Side-chain changes in a nanobody against a bacterial isomerase

The target is (4S)-4-hydroxy-5-phosphonooxypentane-2,3-dione isomerase from Alphaproteobacteria.

Target sequence: MLIQMVNIKVKEGHAAEFLEAFRINYEGTRSEPGNLRFDVLRDPQDENTFLIYEVFRSAEALEDHRRTEHYKECVRIIDPILAGPRTKVYYNAEMADFL

Starting nanobody, numbered sequentially along the chain: EVQLLESGGGLVQPGGSLRLSCAASGFTVKNYLMSWVRQAPGKGPEWVSGIVGEAGLKIYADSVQGRFTISRDNSKNTLYLQMNSLRAEDTAVYYCARHKHNTVWDGGGPPPIDSRGQGTLVTVSS

This is the structural model for those sequences.
């Protein structure tokens, strides 16, 4: 079980472009057999700041996700509009609906 | 107290291999983002590889992808770096590092280090 919180800040004026790229990635990712959760969340106090709550069955399932075309296309689109590097925070599941 | 003890460095020819070890005590390695960081003479520290989470997700800098393999043995509380196809530019002091948080930056930027060992010297020379 791999739990990844991805923090993303985009350049001012680019949130809509970010969300369109992530709509496609979201739909593709939710079809992956190794994905258990993929939530795209926005900070209510900063329209350009997002949290992606991701759960995969294993580290291997995350690597499979990173090989998909929907992941690669998403990264290609969002890389030039990032306000800084994405950060990823990892958690262990102690109590969760997907256990 | 937290201790990290690196070993396995040495002199090796280009194309050769080495396996570095890091014995950890005072904490459980699987609960932390653990990394190998290297520092070549006259250069700043360079993050090489990390392993994070109970699932053991492995992450590599582009410069070592496909040549180096990070691993850990949780029963021995020990971190490893298998280095293959070594090049002269891999010459550095290699440090085992524990990070303050389980946060990783895309592109392998230097993560905040909580603790590191004294390092082990790897020299790649013909």
């Amino acid at each position: 079980m791999l739990i990844q919180m991805v923090n993303i800040k985009v350049k001012e004026g680019h949130a809509a472009e970010f969300l369109e790229a992530f709509r496609i990635n979201y739909e593709g990712t939710r079809s992956e057999p190794g994905n258990l959760r993929f939530d795209v969340l926005r900070d209510p106090q900063d329209e350009n700041t997002f949290l992606i709550y991701e759960v995969f069955r294993s580290a291997e399932a995350l690597e499979d996700h990173r090989r998909t075309e929907h992941y690669k296309e998403c990264v290609r689109i969002i890389d030039p509009i990032l306000a800084g590097p994405r950060t990823k925070v990892y958690y262990n599941a102690e109590m969760a609906d997907f256990l | 107290e937290v201790q990290l003890l690196e070993s396995g460095g040495g002199l090796v020819q280009p194309g050769g291999s080495l396996r570095l070890s890091c014995a950890a005590s005072g904490f459980t390695v699987k609960n932390y983002l653990m990394s190998w960081v290297r520092q070549a003479p006259g250069k700043g520290p360079e993050w090489v590889s990390g392993i994070v989470g109970e699932a053991g997700l492995k992450i590599y800098a582009d410069s070592v992808q496909g040549r180096f393999t990070i691993s850990r043995d949780n029963s021995k509380n020990t971190l490893y770096l298998q280095m293959n196809s070594l090049r002269a530019e891999d010459t550095a002091v290699y440090y085992c590092a524990r990070h303050k948080h389980n946060t990783v930056w895309d592109g392998g930027g230097p993560p905040p280090i909580d603790s590191r060992g004294q390092g082990t010297l790897v020299t790649v020379s013909s």

All structures and binding effects here come from computed models of the complex, not from measurements.

The first variant combines G53->L in the binder's CDR2 loop with G108->E in CDR3. Neither glycine has assignable contacts, because the starting nanobody cannot be placed reliably on the target. The pair is computed to be favorable and becomes the reference, the best design so far, on which new variants are built and judged. L53 lies against target Y90 and Y91, while E108 only grazes target P85. Leucine suits aromatic neighbors and may matter more, but the two effects are not separated.

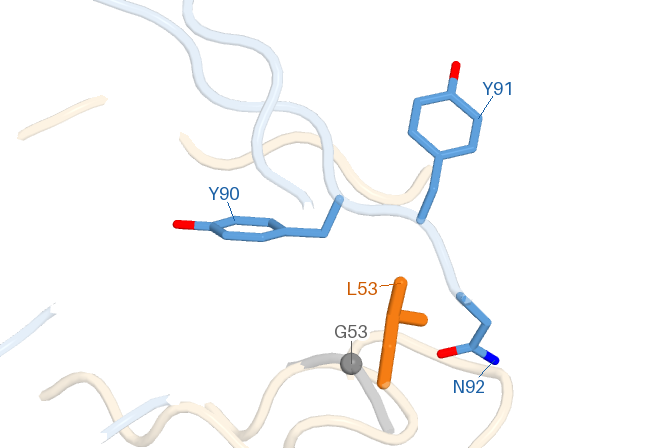
G53->L is shown near target Y90, Y91 and N92, with the old side chain gray, the new one orange and target residues blue. Each close-up shows one of several predicted models, with close polar atoms joined by dashes; the description keeps to bonds found in a majority of the models.

Next come L57->W and D106->W together. Binder L57 nestles among target L2, A59, L62 and Y90. Binder D106 rests against target R86, shares a backbone hydrogen bond with it, and forms salt bridges to both R86 and K88. This variant is computed to be strongly unfavorable, and the reference stays. No dependable binding arrangement remains. Crowding at 57, loss of the charge at 106, or both could be responsible.

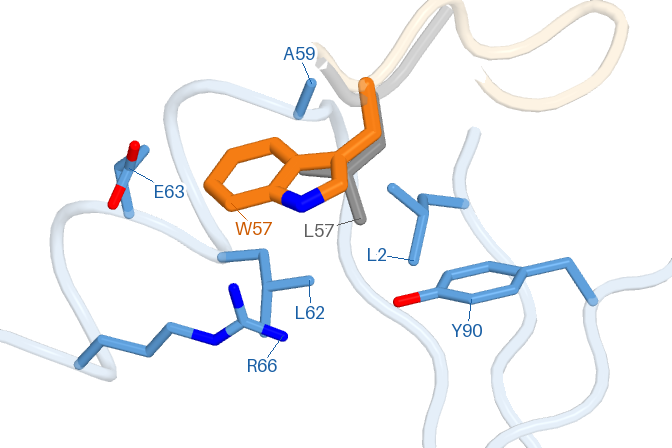
L57->W is shown among target L2, A59, L62 and Y90.

The single mutation L57->V shortens the same binder leucine, which touches target L2 and Y90 on strands and A59 and L62 on a helix. The computed effect is unfavorable, so leucine is retained. The nanobody's placement again becomes uncertain. Valine is still hydrophobic, but probably lacks the reach to span this patch.

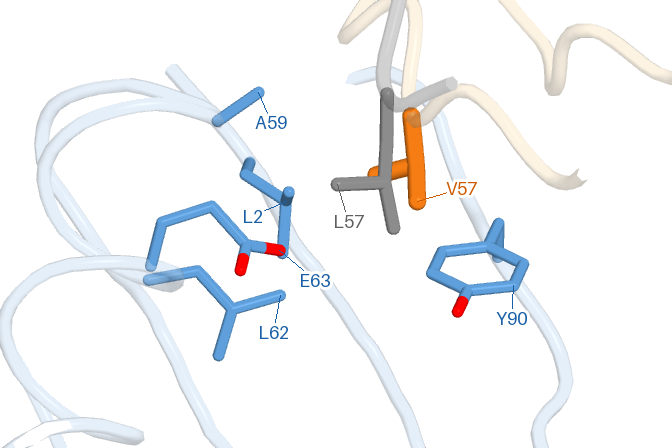
L57->V appears with target L2, A59, L62 and Y90.

In CDR3, W105->I replaces a tryptophan that leans on target T87. This mutation is computed to be favorable and joins the reference. The isoleucine sits against target P85, suggesting that a compact aliphatic group fits beside the proline ring better than a broad indole does.

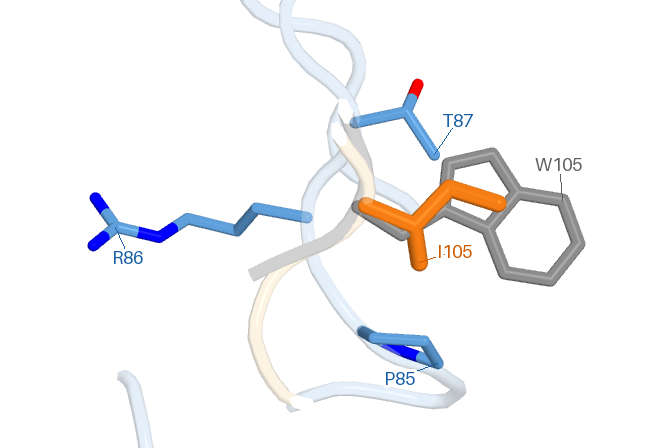
W105->I is shown beside target P85, R86 and T87.

T103->W enlarges a binder residue in contact with target V89. The result is computed to be unfavorable, and threonine stays. Tryptophan still touches V89, and binder N102 even gains a hydrogen bond to the backbone of target Y90. These contacts do not account for the decline.

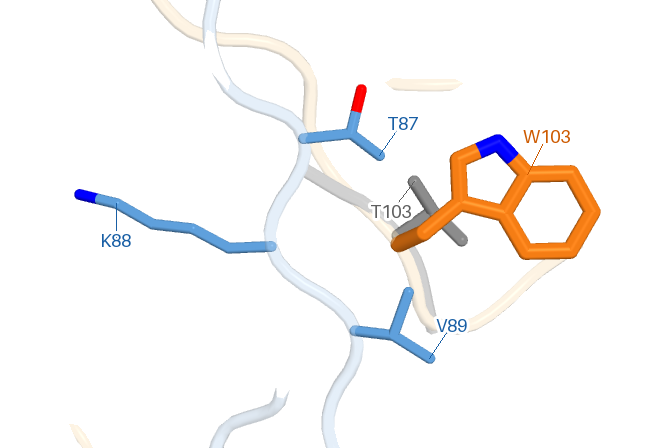
T103->W is drawn with target T87, K88 and V89.

With I105->Y, an aromatic ring replaces the binder isoleucine lying against target P85. The change is computed to be strongly unfavorable and is dropped. Tyrosine contacts target T87 instead of P85, just as tryptophan did. Both aromatics thus miss the proline, which may be why isoleucine does better.

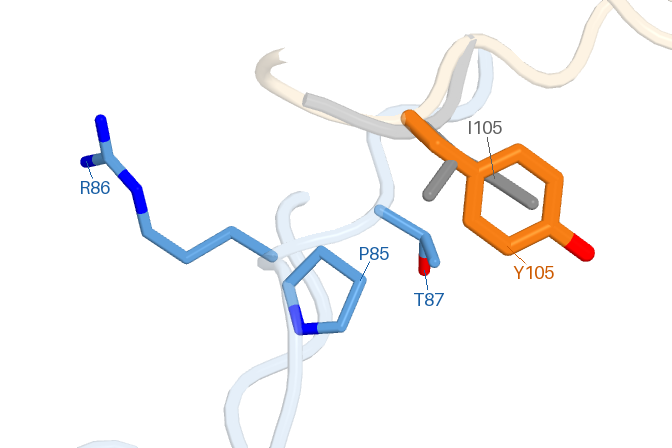
I105->Y appears beside target P85, R86 and T87.

L57->I changes the shape, but not the size, of the binder side chain that meets target L2, A59, L62 and Y90. It is computed to be unfavorable, leaving the reference unchanged. Isoleucine keeps L2 and Y90 but loses both helix residues. Like valine, it branches close to the backbone, so leucine's more distant branch seems to be what reaches the helix.

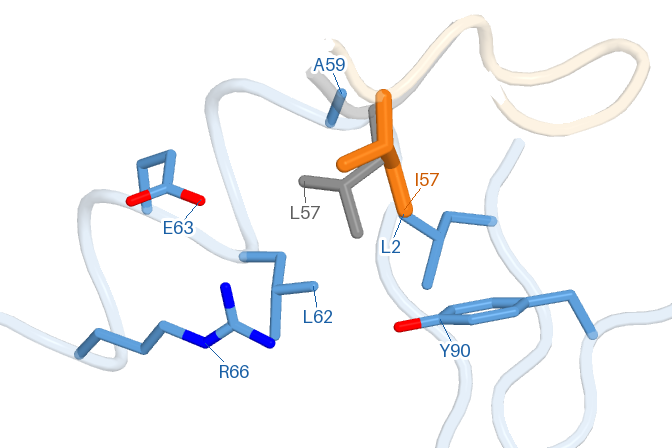
L57->I is shown among target L2, A59, L62 and Y90.

N102->F alters a binder residue whose backbone hydrogen-bonds to the backbone of target Y90. The computed outcome is strongly unfavorable, and asparagine is kept. The model no longer settles on a trustworthy complex. A bulky ring may be hard to accommodate where the two backbones meet, though there are no contacts to confirm this.

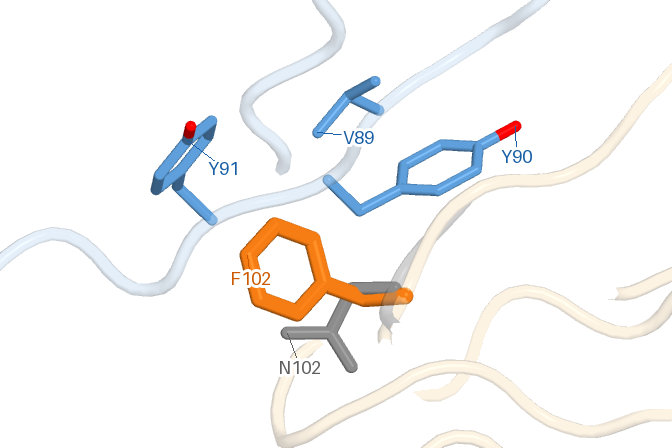
N102->F is drawn near target V89, Y90 and Y91.

At the same position, N102->D preserves the size of the residue paired with target Y90 while adding a negative charge. This is computed to be strongly unfavorable too, and is discarded. The backbone hydrogen bond survives, so the contacts offer no explanation. One possibility is that the site needs a side chain that is both modest in size and neutral.

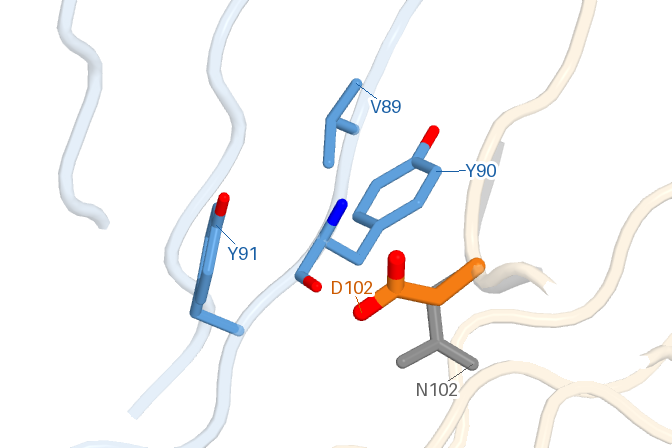
N102->D is drawn near target V89, Y90 and Y91.

V104->D changes a binder valine that makes a backbone hydrogen bond with target K88 and lies against target Y90. The mutation is computed to be unfavorable, so valine remains. Aspartate holds the backbone bond but gives up the Y90 contact. A carboxylate is costly to strip of water and is probably a poor cover for the tyrosine ring.

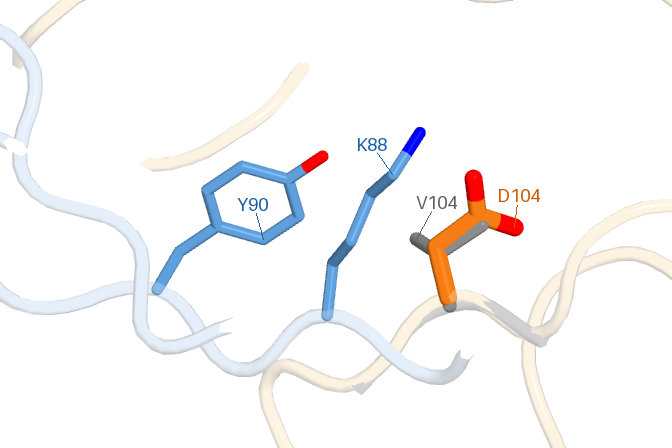
V104->D is shown with target K88 and Y90.

Another variant pairs V52->M with E54->H in CDR2. Binder V52 touches target Y90, and binder E54 just brushes target N92. Together they are computed to be unfavorable, and neither is kept. Methionine maintains the Y90 contact, while histidine rests on N92 and hydrogen-bonds to it through the backbone. Elsewhere, however, binder A55 loses target L2, and binder N102 loses its backbone bond with Y90. The local gain appears to come with a shift that costs more, and either mutation could cause it.

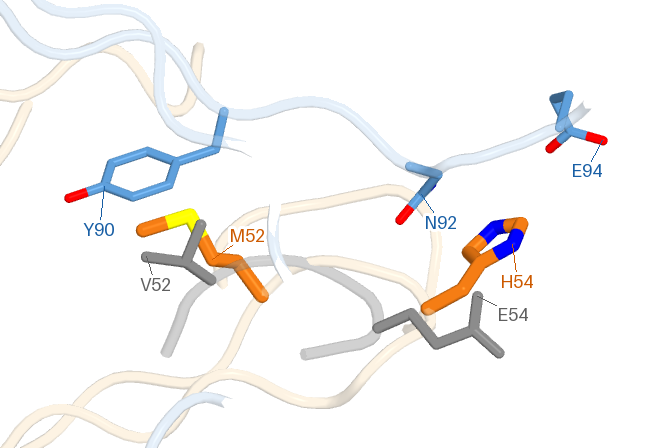
V52->M and E54->H appear with target Y90, N92 and E94.

P111->G removes a CDR3 proline that has no persistent contact with the target. It is computed to be strongly favorable, and this variant becomes the reference. Glycine makes no lasting contact either, so the benefit is presumably indirect. Proline restricts the backbone whereas glycine frees it, which may let the loop lie more comfortably along the target.

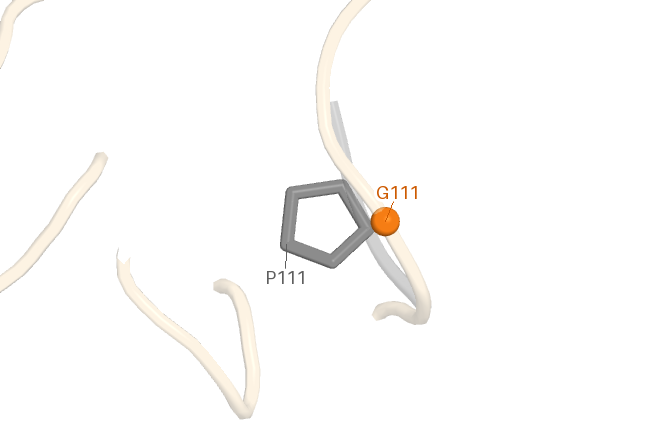
P111->G is shown with no target residue near enough to draw.

A55->V is then combined with I105->Y. In the current reference, binder A55 touches target L2, and binder I105 touches both target P85 and T87. The combination is computed to be strongly unfavorable and is set aside. Valine still meets L2, but tyrosine retains only T87. Since I105->Y alone was very costly earlier, it could explain the result, leaving the effect of valine unknown.

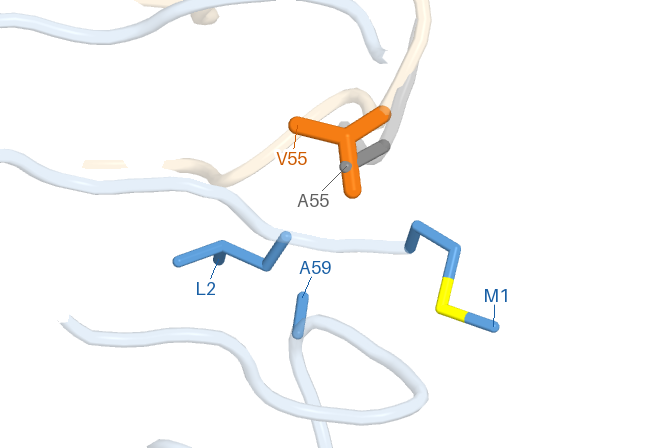
A55->V is shown near target M1, L2 and A59.

D106->P replaces the binder aspartate that pairs its backbone with target R86 and its charge with R86 and K88. The computed effect is strongly unfavorable, so aspartate stays. Proline merely rests against K88, with both salt bridges and the backbone bond gone. It has neither a negative charge nor a backbone NH, which likely makes it doubly unsuited to this basic stretch.

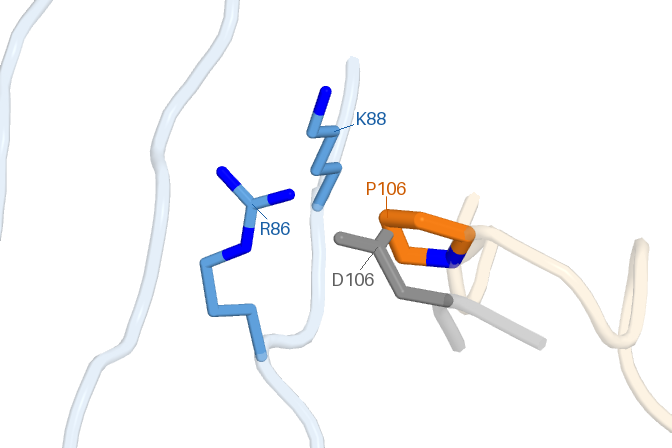
D106->P appears beside target R86 and K88.

T103->I puts a nonpolar side chain in place of the binder threonine touching target V89. The change is computed to be roughly neutral, and the reference keeps threonine. Isoleucine makes the same contact. Both residues branch at the beta carbon and suit an extended backbone, so, given the tryptophan result, shape may count for more here than the hydroxyl.

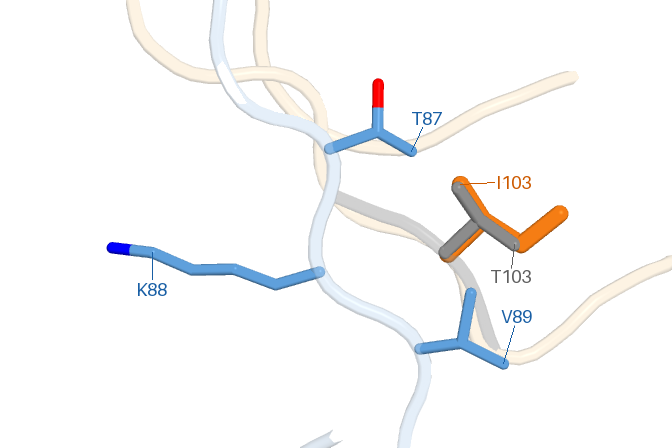
T103->I is drawn with target T87, K88 and V89.

N102->D and D106->G together alter the binder residues that pair with the backbones of target Y90 and R86, with D106 also supplying the salt bridges. This variant is computed to be strongly unfavorable and is not carried forward. D102 only skims target K88, V89 and Y90, without its hydrogen bond. G106 keeps the backbone bond to R86 but loses the packing and both salt bridges. Because N102->D was already very costly alone, the price of removing the charge at 106 cannot be read from this pair.

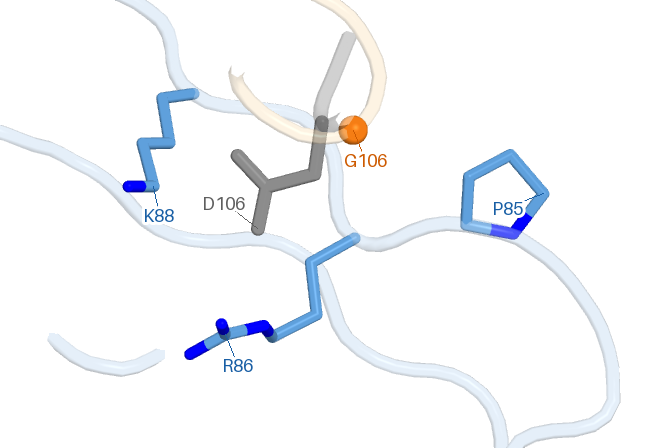
D106->G is shown near target P85, R86 and K88.

T103->I is also tried with E108->R. Binder T103 contacts target V89, while binder E108 has only a glancing contact with target P85. The pair is computed to be about neutral, and the reference stands. I103 stays on V89, and R108 finds no consistent partner. As T103->I alone changes little, the charge at 108 appears unimportant.

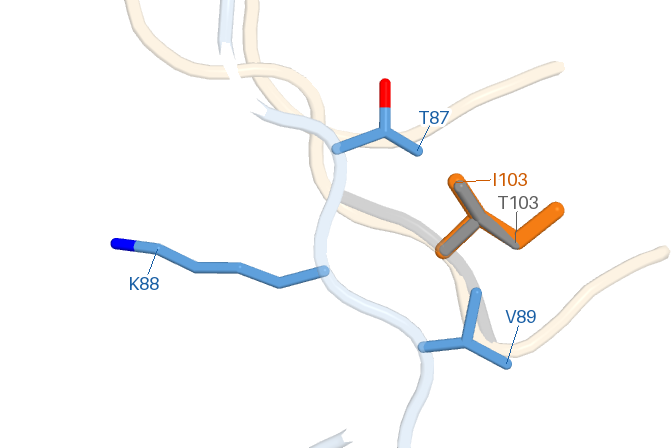
T103->I in the double variant appears with target T87, K88 and V89.

The best design overall carries G53->L, W105->I, G108->E and P111->G. Relative to the start it is computed to be strongly favorable, and its interface is predicted with confidence.

Final sequence: EVQLLESGGGLVQPGGSLRLSCAASGFTVKNYLMSWVRQAPGKGPEWVSGIVLEAGLKIYADSVQGRFTISRDNSKNTLYLQMNSLRAEDTAVYYCARHKHNTVIDGEGPGPIDSRGQGTLVTVSS

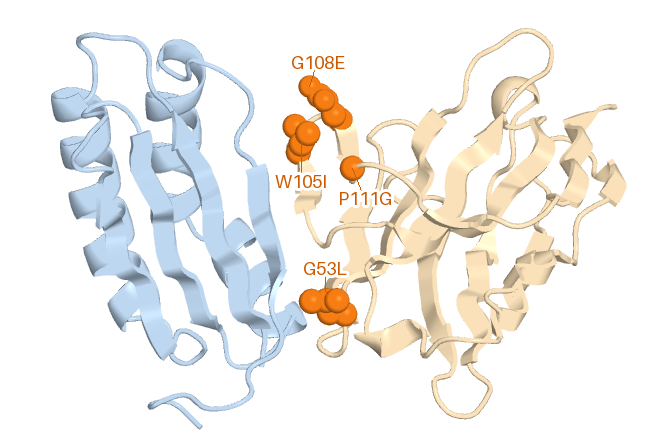
The whole final complex is shown with the target pale blue, the binder pale orange and side chains that differ from the start as orange spheres.

The predictions favor a binder whose CDR3 runs along target residues 85 to 90, with binder N102, V104 and D106 making backbone hydrogen bonds to target Y90, K88 and R86, respectively. Along this part of the binder they prefer neutral asparagine at 102, threonine or isoleucine at 103, hydrophobic valine at 104, isoleucine at 105 against target P85 and T87, and aspartate at 106 facing the two basic residues. Binder position 108 tolerates either charge, and flexible glycine is much preferred to proline at 111.

In CDR2, the predictions favor aliphatic side chains: V52, L53 and L57 around target Y90, and A55 against target L2, with leucine at 57 also reaching the helix. They argue against beta-branched residues at binder position 57, phenylalanine or aspartate at 102, tryptophan at 103, a negative charge at 104, aromatics at 105 and proline at 106, and against gaining a peripheral contact at the expense of the backbone pairing.